The target was the UPF0102 protein L8106_15964 from Oscillatoriales. Its binding site combined a helical surface with neighbouring loops, presenting a mixture of charged, polar and hydrophobic groups.

Target sequence: MTIPFSSRNSSSQSQKIGTLGEQLVQAWLKQQGWEILFHQYRCRWGEIDLIAREVKDPKVQSKLDSTVIFVEVKTRSKRNWDSDGLLAITPSKQTKLIKSAQIFLSDHPELADSPCRFDVALVRCDRSLAFNFNSDSKTMAQKPSFPTLTLSQPIEFRGYQLIIQNYIQSAFGDDS

Starting design, a 72-residue minibinder: MTYEEQIDALLPIYEKLRKKRRELKYKAQASGGGEREMYLRMIARTEREIDVVRYLIKENIPLLDAEDAANQ

The two are predicted to dock like this:
Amino acid sequence: MTIPFSSRNSSSQSQKIGTLGEQLVQAWLKQQGWEILFHQYRCRWGEIDLIAREVKDPKVQSKLDSTVIFVEVKTRSKRNWDSDGLLAITPSKQTKLIKSAQIFLSDHPELADSPCRFDVALVRCDRSLAFNFNSDSKTMAQKPSFPTLTLSQPIEFRGYQLIIQNYIQSAFGDDS
Amino acid sequence: MTYEEQIDALLPIYEKLRKKRRELKYKAQASGGGEREMYLRMIARTEREIDVVRYLIKENIPLLDAEDAANQ
């Protein structure tokens, strides 16, 4: 006996949308040359959505250590579009993220020499109007990888339209 | 000092030491002879300080967690 998925409540929908946004940003960061170190890193003082490290091209003569980024992923639907300014990270949240990153770095001495920064990814996730039974691109979707991802370019995934609307480098905590 | 206050004091020190080591490594790479040897010795000292601060941070977190559990 299987339990239908269609009976999920709104808090379950919100969690699903957030997870989809994080999956999209992970895929995009990998395509941009980042290695994902952690997804949903947790410590006593908070949670960091994504931690990634720059992958240096071994053919490039560089002695500088790879940058580590701590990424907050904010995912919204069109229904919640009521202001771009509401996507800002509050000072209280910024403080928690900085402290959590310091704890992470103290626990990972192999990253001790890495410069660090805090980035924000803004994702929109809406129910796809193009989803129907005739979109049998599922034969193509058997491949788990995302297509080439470009900022502001929508993609279709699991009945949703997803887009990284903006990616803000060094959004706060800029003294590293 | 509470365990949380100790952690709050240690984290900025750790961050400063990380930055210092990174800067010293850059200077050592750009130097030679006696100047490079001086930077290498400073790096080694900084690494020992980093190890002590890391150890203290790691010891205090479980103590803080135990204190919070006792106060519930």
């Amino acid at each position: 006996m299987t339990i239908p998925f269609s009976s999920r409540n709104s808090s379950s929908q919100s969690q699903k949308i957030g997870t989809l946004g994080e999956q999209l940003v992970q895929a995009w960061l990998k395509q941009q040359g980042w290695e994902i170190l952690f997804h949903q890193y947790r410590c006593r003082w908070g949670e960091i959505d994504l931690i990634a490290r720059e992958v240096k091209d071994p053919k490039v003569q560089s002695k500088l250590d790879s940058t580590v980024i701590f990424v907050e992923v904010k995912t919204r639907s069109k229904r919640n579009w009521d202001s771009d300014g509401l996507l800002a990270i509050t000072p209280s949240k910024q403080t928690k993220l900085i402290k959590s990153a310091q704890i992470f770095l103290s626990d990972h001495p192999e990253l001790a020499d890495s410069p660090c920064r805090f980035d924000v990814a803004l994702v929109r996730c809406d129910r796809s109007l193009a989803f129907n039974f005739n979109s049998d691109s599922k034969t193509m979707a058997q491949k788990p990888s995302f297509p080439t991802l470009t900022l502001s370019q929508p993609i279709e995934f699991r009945g949703y339209q997803l887009i990284i609307q903006n990616y803000i480098q060094s959004a706060f905590g800029d003294d590293s | 000092m509470t365990y949380e206050e100790q952690i709050d004091a240690l984290l900025p020190i750790y961050e400063k030491l990380r930055k210092k080591r990174r800067e010293l490594k850059y200077k050592a790479q750009a130097s030679g002879g006696g100047e490079r040897e001086m930077y290498l010795r400073m790096i080694a000292r900084t690494e020992r300080e980093i190890d002590v601060v890391r150890y203290l941070i790691k010891e205090n977190i479980p103590l803080l967690d135990a204190e919070d559990a006792a106060n519930q």

All structures and binding effects were computed, not measured, and may be mistaken. Each variant was compared with the reference, meaning the best design up to that point, and every edit was made in the binder.

## Variant 1: position 18

Arg18 to Ile, in the first helix, decreased predicted affinity. Arginine had hydrogen-bonded to the backbone of target Ala112 and Ser114, whereas isoleucine only rested against Ala112. Binder Glu15 gained a hydrogen bond to target Gln102, but binder Tyr14 and Arg22 lost contact with target Leu105 and Pro115, respectively. A purely hydrocarbon side chain probably suited this polar backbone poorly.

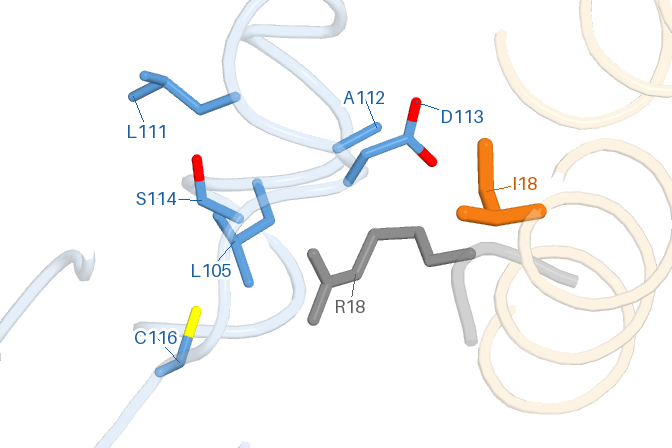
Arg18 to Ile near target Ala112 and Ser114, with the old side chain gray, the new one orange and target residues blue. In every panel, a dashed line is a polar contact in that particular model; the discussion ignores those that don't recur across predictions.

## Variant 2: position 65

Asp65 to Asn, in the second helix, was predicted to weaken binding. Aspartate had formed a salt bridge with target Arg44, which the similarly sized but neutral amide only grazed. The bridge from binder Glu4 to target Lys99 also disappeared.

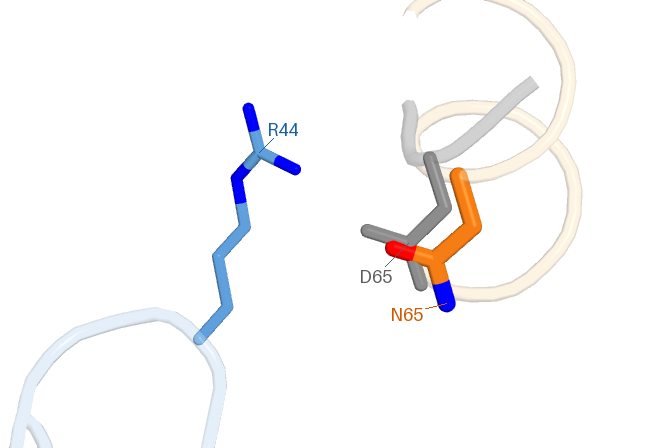
Binder Asp65 to Asn beside target Arg44.

## Variant 3: position 65

Asp65 to Glu scored below the reference. Glutamate kept the charge but made no lasting contact with target Arg44, and binder Glu4 again lost its bridge to target Lys99. Taken with the asparagine result, this suggested that the position needed both a negative charge and aspartate's shorter reach.

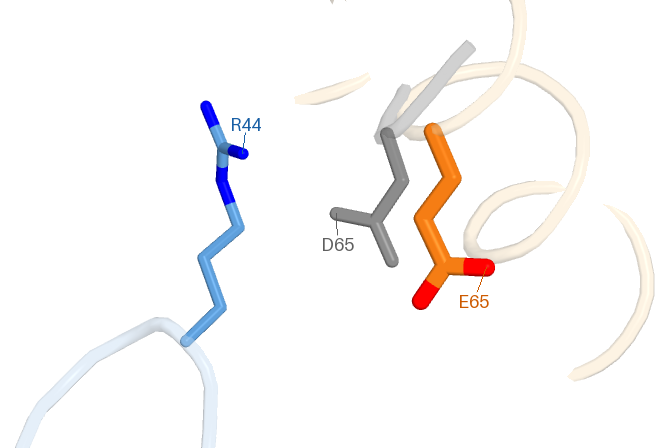
Binder Asp65 to Glu beside target Arg44.

## Variant 4: position 31

Ser31 to Ala left predicted affinity about the same. Neither side chain at this loop position engaged the target steadily, so the hydroxyl appeared dispensable. The edit was not kept.

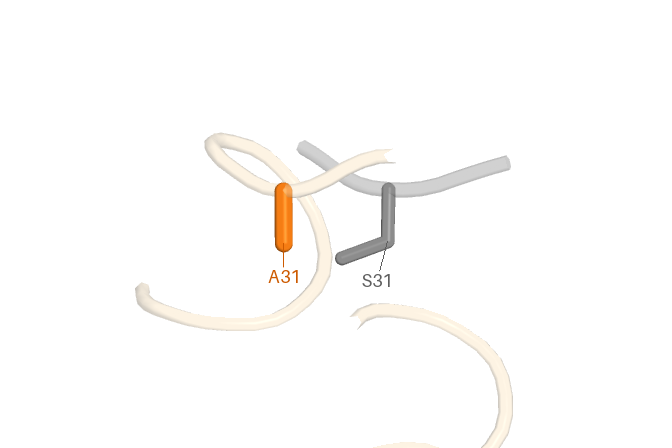
Ser31 to Ala, with no target residue near enough to show.

## Variant 5: position 14

Tyr14 to Glu, in the first helix, had a strongly negative predicted effect. Tyrosine had lain against target Leu105 and Ser106 while hydrogen-bonding to the Leu105 backbone. The variant could not be placed confidently on the target, plausibly because a carboxylate offered neither the ring's broad surface nor its hydroxyl donor.

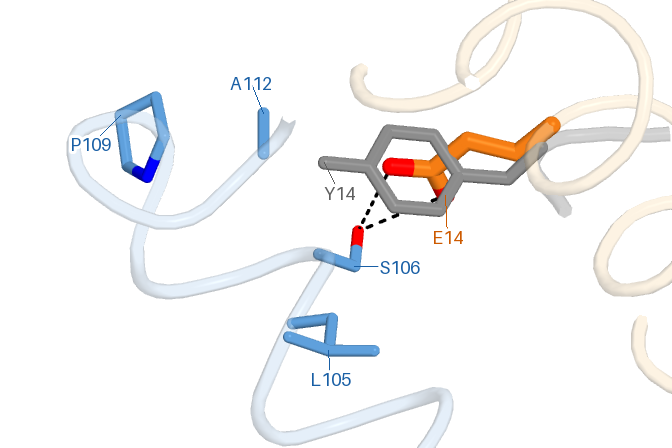
Tyr14 to Glu near target Leu105, Ser106, Pro109 and Ala112.

## Variant 6: position 54

With Arg54 to Phe, in the second helix, predicted affinity decreased sharply. Arginine had touched target Pro109 and hydrogen-bonded to the backbone of target Ser106. No reliable arrangement of the complex emerged after the edit. A phenyl ring can pack against proline but cannot supply that hydrogen bond, which may explain the loss.

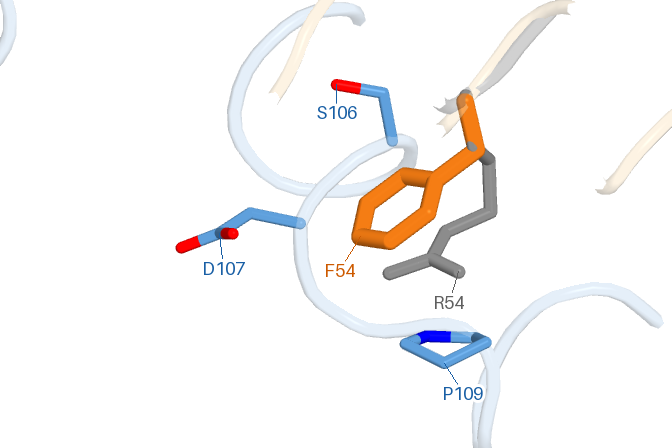
Arg54 to Phe, overlaid on the reference pose, near target Ser106, Asp107 and Pro109.

## Variant 7: position 18

Arg18 to His was predicted to strengthen binding. Histidine gave up arginine's backbone hydrogen bonds, stayed against target Ala112 and hydrogen-bonded to target Asp113. Binder Tyr14 now reached that alanine too, and binder Arg21 replaced Lys25 in packing against the aspartate. Unlike isoleucine, the compact ring could still hydrogen-bond, and it perhaps let its neighbours settle closer. This variant became the reference.

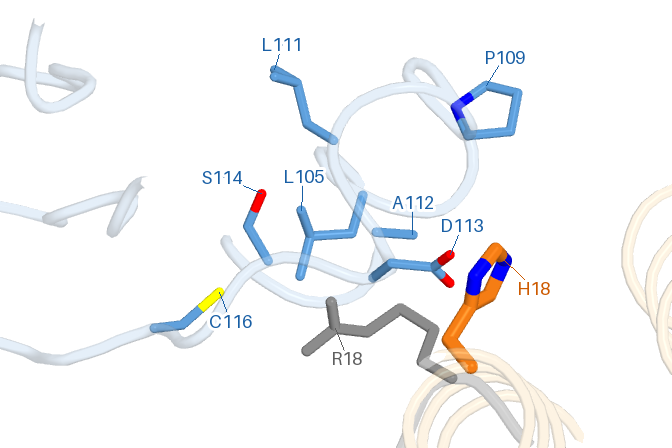
Arg18 to His near target Ala112, Asp113 and Ser114.

## Variant 8: position 4

Glu4 to Ala, early in the first helix, scored far below the reference. Glutamate had linked two parts of the target, through a hydrogen bond to Trp45 and a salt bridge with Lys99. A methyl group can form neither, a likely reason that the binder's placement became uncertain.

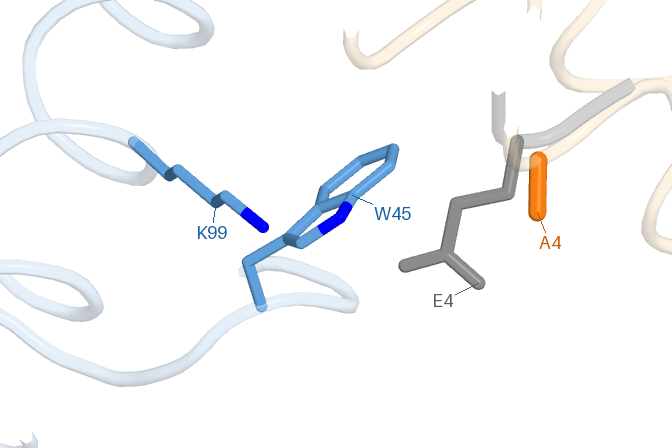
Glu4 to Ala near target Trp45 and Lys99.

## Variant 9: position 26

The predicted effect of Tyr26 to Phe, in the first helix, was roughly neutral. Tyrosine had leaned on the target's Leu64 and hydrogen-bonded to the target's Asp65, while phenylalanine simply lay against the latter. That hydrogen bond apparently added little, and the reference was unchanged.

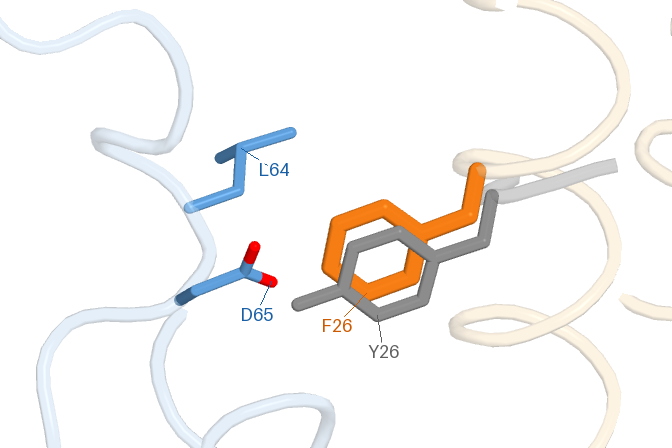
Tyr26 to Phe beside the target's Leu64 and Asp65.

## Variant 10: position 21

Arg21 to Leu, in the first helix, had a negative predicted effect. Leucine preserved the packing against target Asp113 but not the salt bridge, and binder Arg22 lost its packing against the same residue. Covering this carboxylate seemed a poor substitute for pairing it with a positive charge.

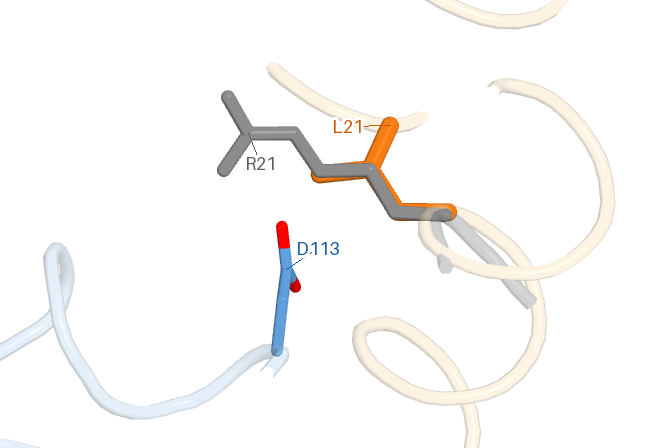
Arg21 to Leu beside target Asp113.

## Variant 11: position 54

Arg54 to Pro was predicted to weaken binding greatly. Arginine had engaged target Ser106 and Pro109, but the variant yielded no trustworthy model of the complex. Like phenylalanine, proline lacked a side-chain donor for the target's backbone, and it may also have distorted the second helix.

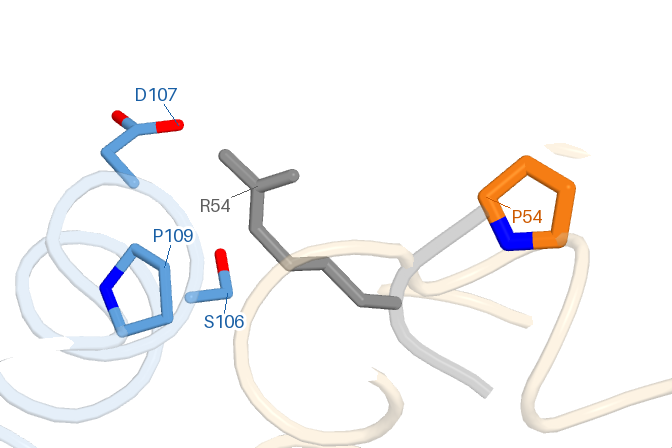
Arg54 to Pro, overlaid on the reference pose, near target Ser106, Asp107 and Pro109.

## Variant 12: position 61

Ile61 to Thr, in the second helix, brought a large decrease in predicted affinity. Isoleucine had sat against target Trp45, and with threonine the binding mode was unresolved. Although similarly branched, threonine is smaller and more polar, so it probably covered the indole ring less well.

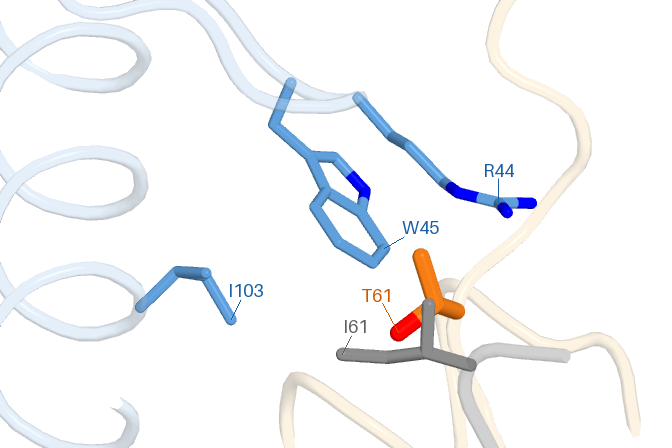
Ile61 to Thr near target Arg44, Trp45 and Ile103.

## Variant 13: position 62

Pro62 to Ala, in the second helix, increased predicted affinity. Neither residue made a persistent target contact, so direct interactions did not explain the gain. Elsewhere, binder Glu4 added packing against target Trp45, and binder Tyr26 lost its hydrogen bond to target Asp65. Alanine restores the backbone NH that proline lacks and may have steadied the helix around binder Ile61. The edit was carried forward with His18.

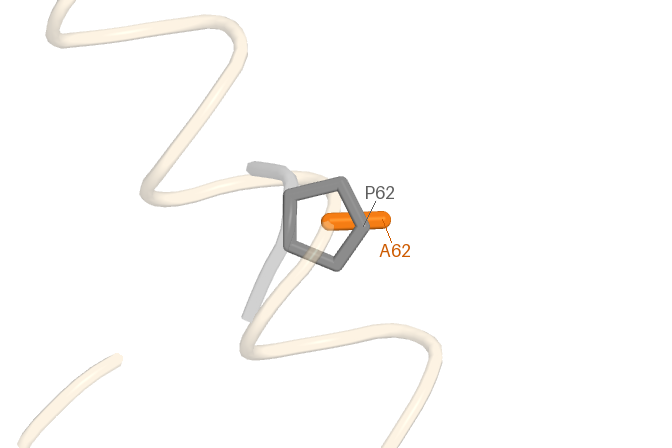
Pro62 to Ala, with no target residue close enough to appear.

## Variant 14: position 64

Leu64 to Ile, in the binder's second helix, scored about level with the reference. Leucine had touched both Arg44 and Trp45 of the target, while its isomer reached only Arg44. The lost contact seemed to cost little, and the edit was not adopted.

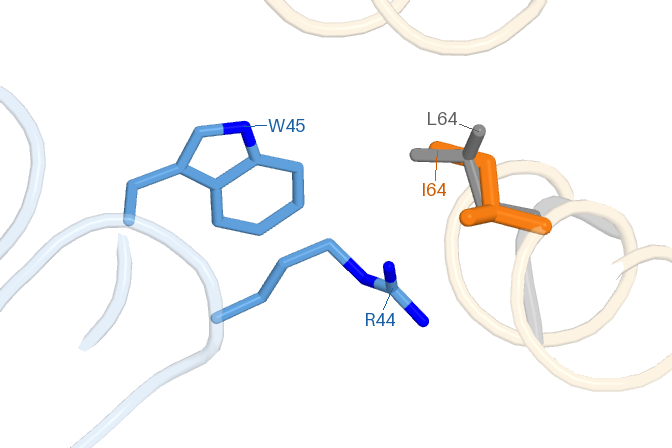
Binder Leu64 to Ile near target Arg44 and Trp45.

## Variant 15: position 15

For Glu15 to Met, in the first helix, the predicted effect was positive. Glutamate had only brushed target Gln102, whereas methionine settled against both Gln102 and Leu105. Its flexible, nonpolar chain probably fitted this face of the target helix better, although binder Ile57 lost contact with target Ser106. Met15 joined His18 and Ala62 in the reference.

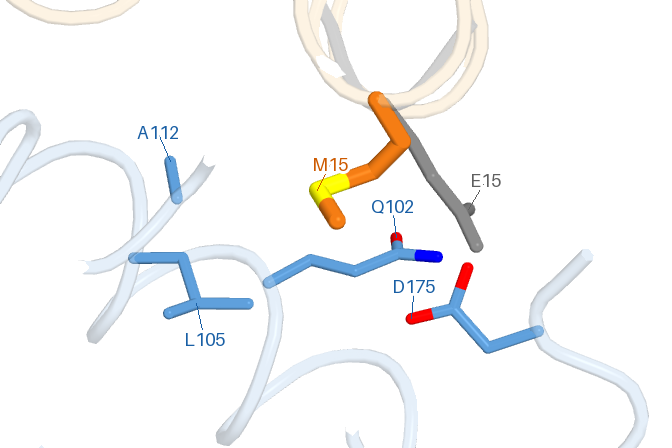
Glu15 to Met near target Gln102 and Leu105.

## Variant 16: position 11

Leu11 to Glu, in the first helix, was predicted to weaken binding severely. Leucine had nestled among target Lys99, Gln102 and Ile103, and the variant had no dependable predicted orientation. Despite the nearby lysine, burying a carboxylate in this patch was probably costly.

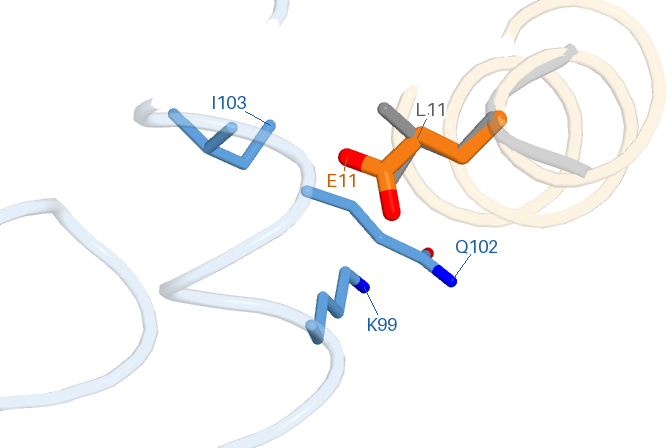
Leu11 to Glu, overlaid on the reference pose, near target Lys99, Gln102 and Ile103.

## Variant 17: position 11

Leu11 to Ala scored below the reference. Alanine still touched target Gln102 but no longer reached Lys99 or Ile103. Binder Ile61 picked up contact with target Ile103, while binder Lys25 parted from target Leu64. The penalty was milder than for glutamate, suggesting that underfilling this patch was less harmful than placing a charge in it.

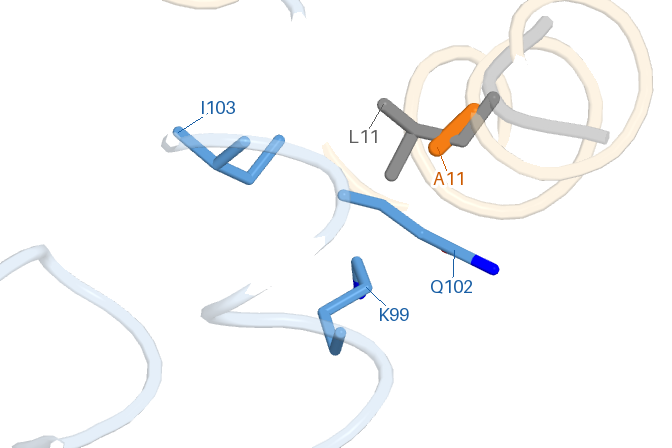
Leu11 to Ala near target Lys99, Gln102 and Ile103.

## The final design and the target's preferences

The best design combined Glu15 to Met, Arg18 to His and Pro62 to Ala. It scored far above the starting design, and its interface was predicted with confidence.

Final sequence: MTYEEQIDALLPIYMKLHKKRRELKYKAQASGGGEREMYLRMIARTEREIDVVRYLIKENIALLDAEDAANQ

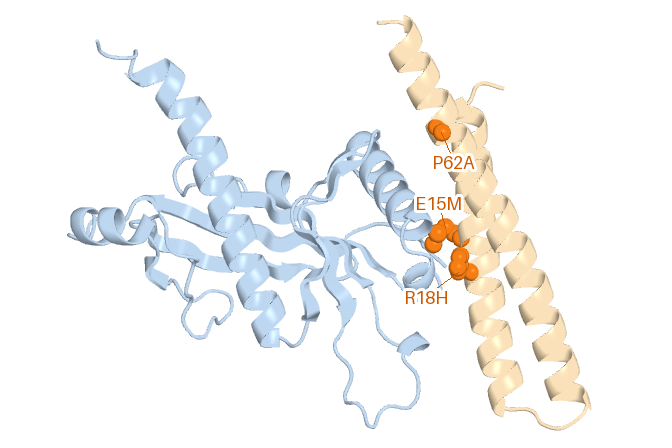
The final complex, with the target pale blue, the binder pale orange and side chains that differ from the start as orange spheres.

Along the target helix, the predictions favored a bulky aliphatic residue at binder position 11, tyrosine at 14, methionine at 15 and arginine at 54, with the tyrosine and arginine hydrogen-bonding to the target's backbone. Around target Trp45, they favored hydrophobic isoleucine at binder position 61 and glutamate at 4, which also paired with target Lys99. Target Arg44 was best served by aspartate at binder position 65, and target Asp113 by histidine at 18 and positively charged arginine at 21.

The predictions argued against removing these salt bridges or hydrogen-bonding groups, lengthening binder Asp65, shrinking or polarizing binder Leu11 and Ile61, and placing proline in the second helix. Conservative edits at binder positions 26, 31 and 64 made little difference. Overall, they favored well-filled hydrophobic contacts flanked by polar side chains of matching charge and reach.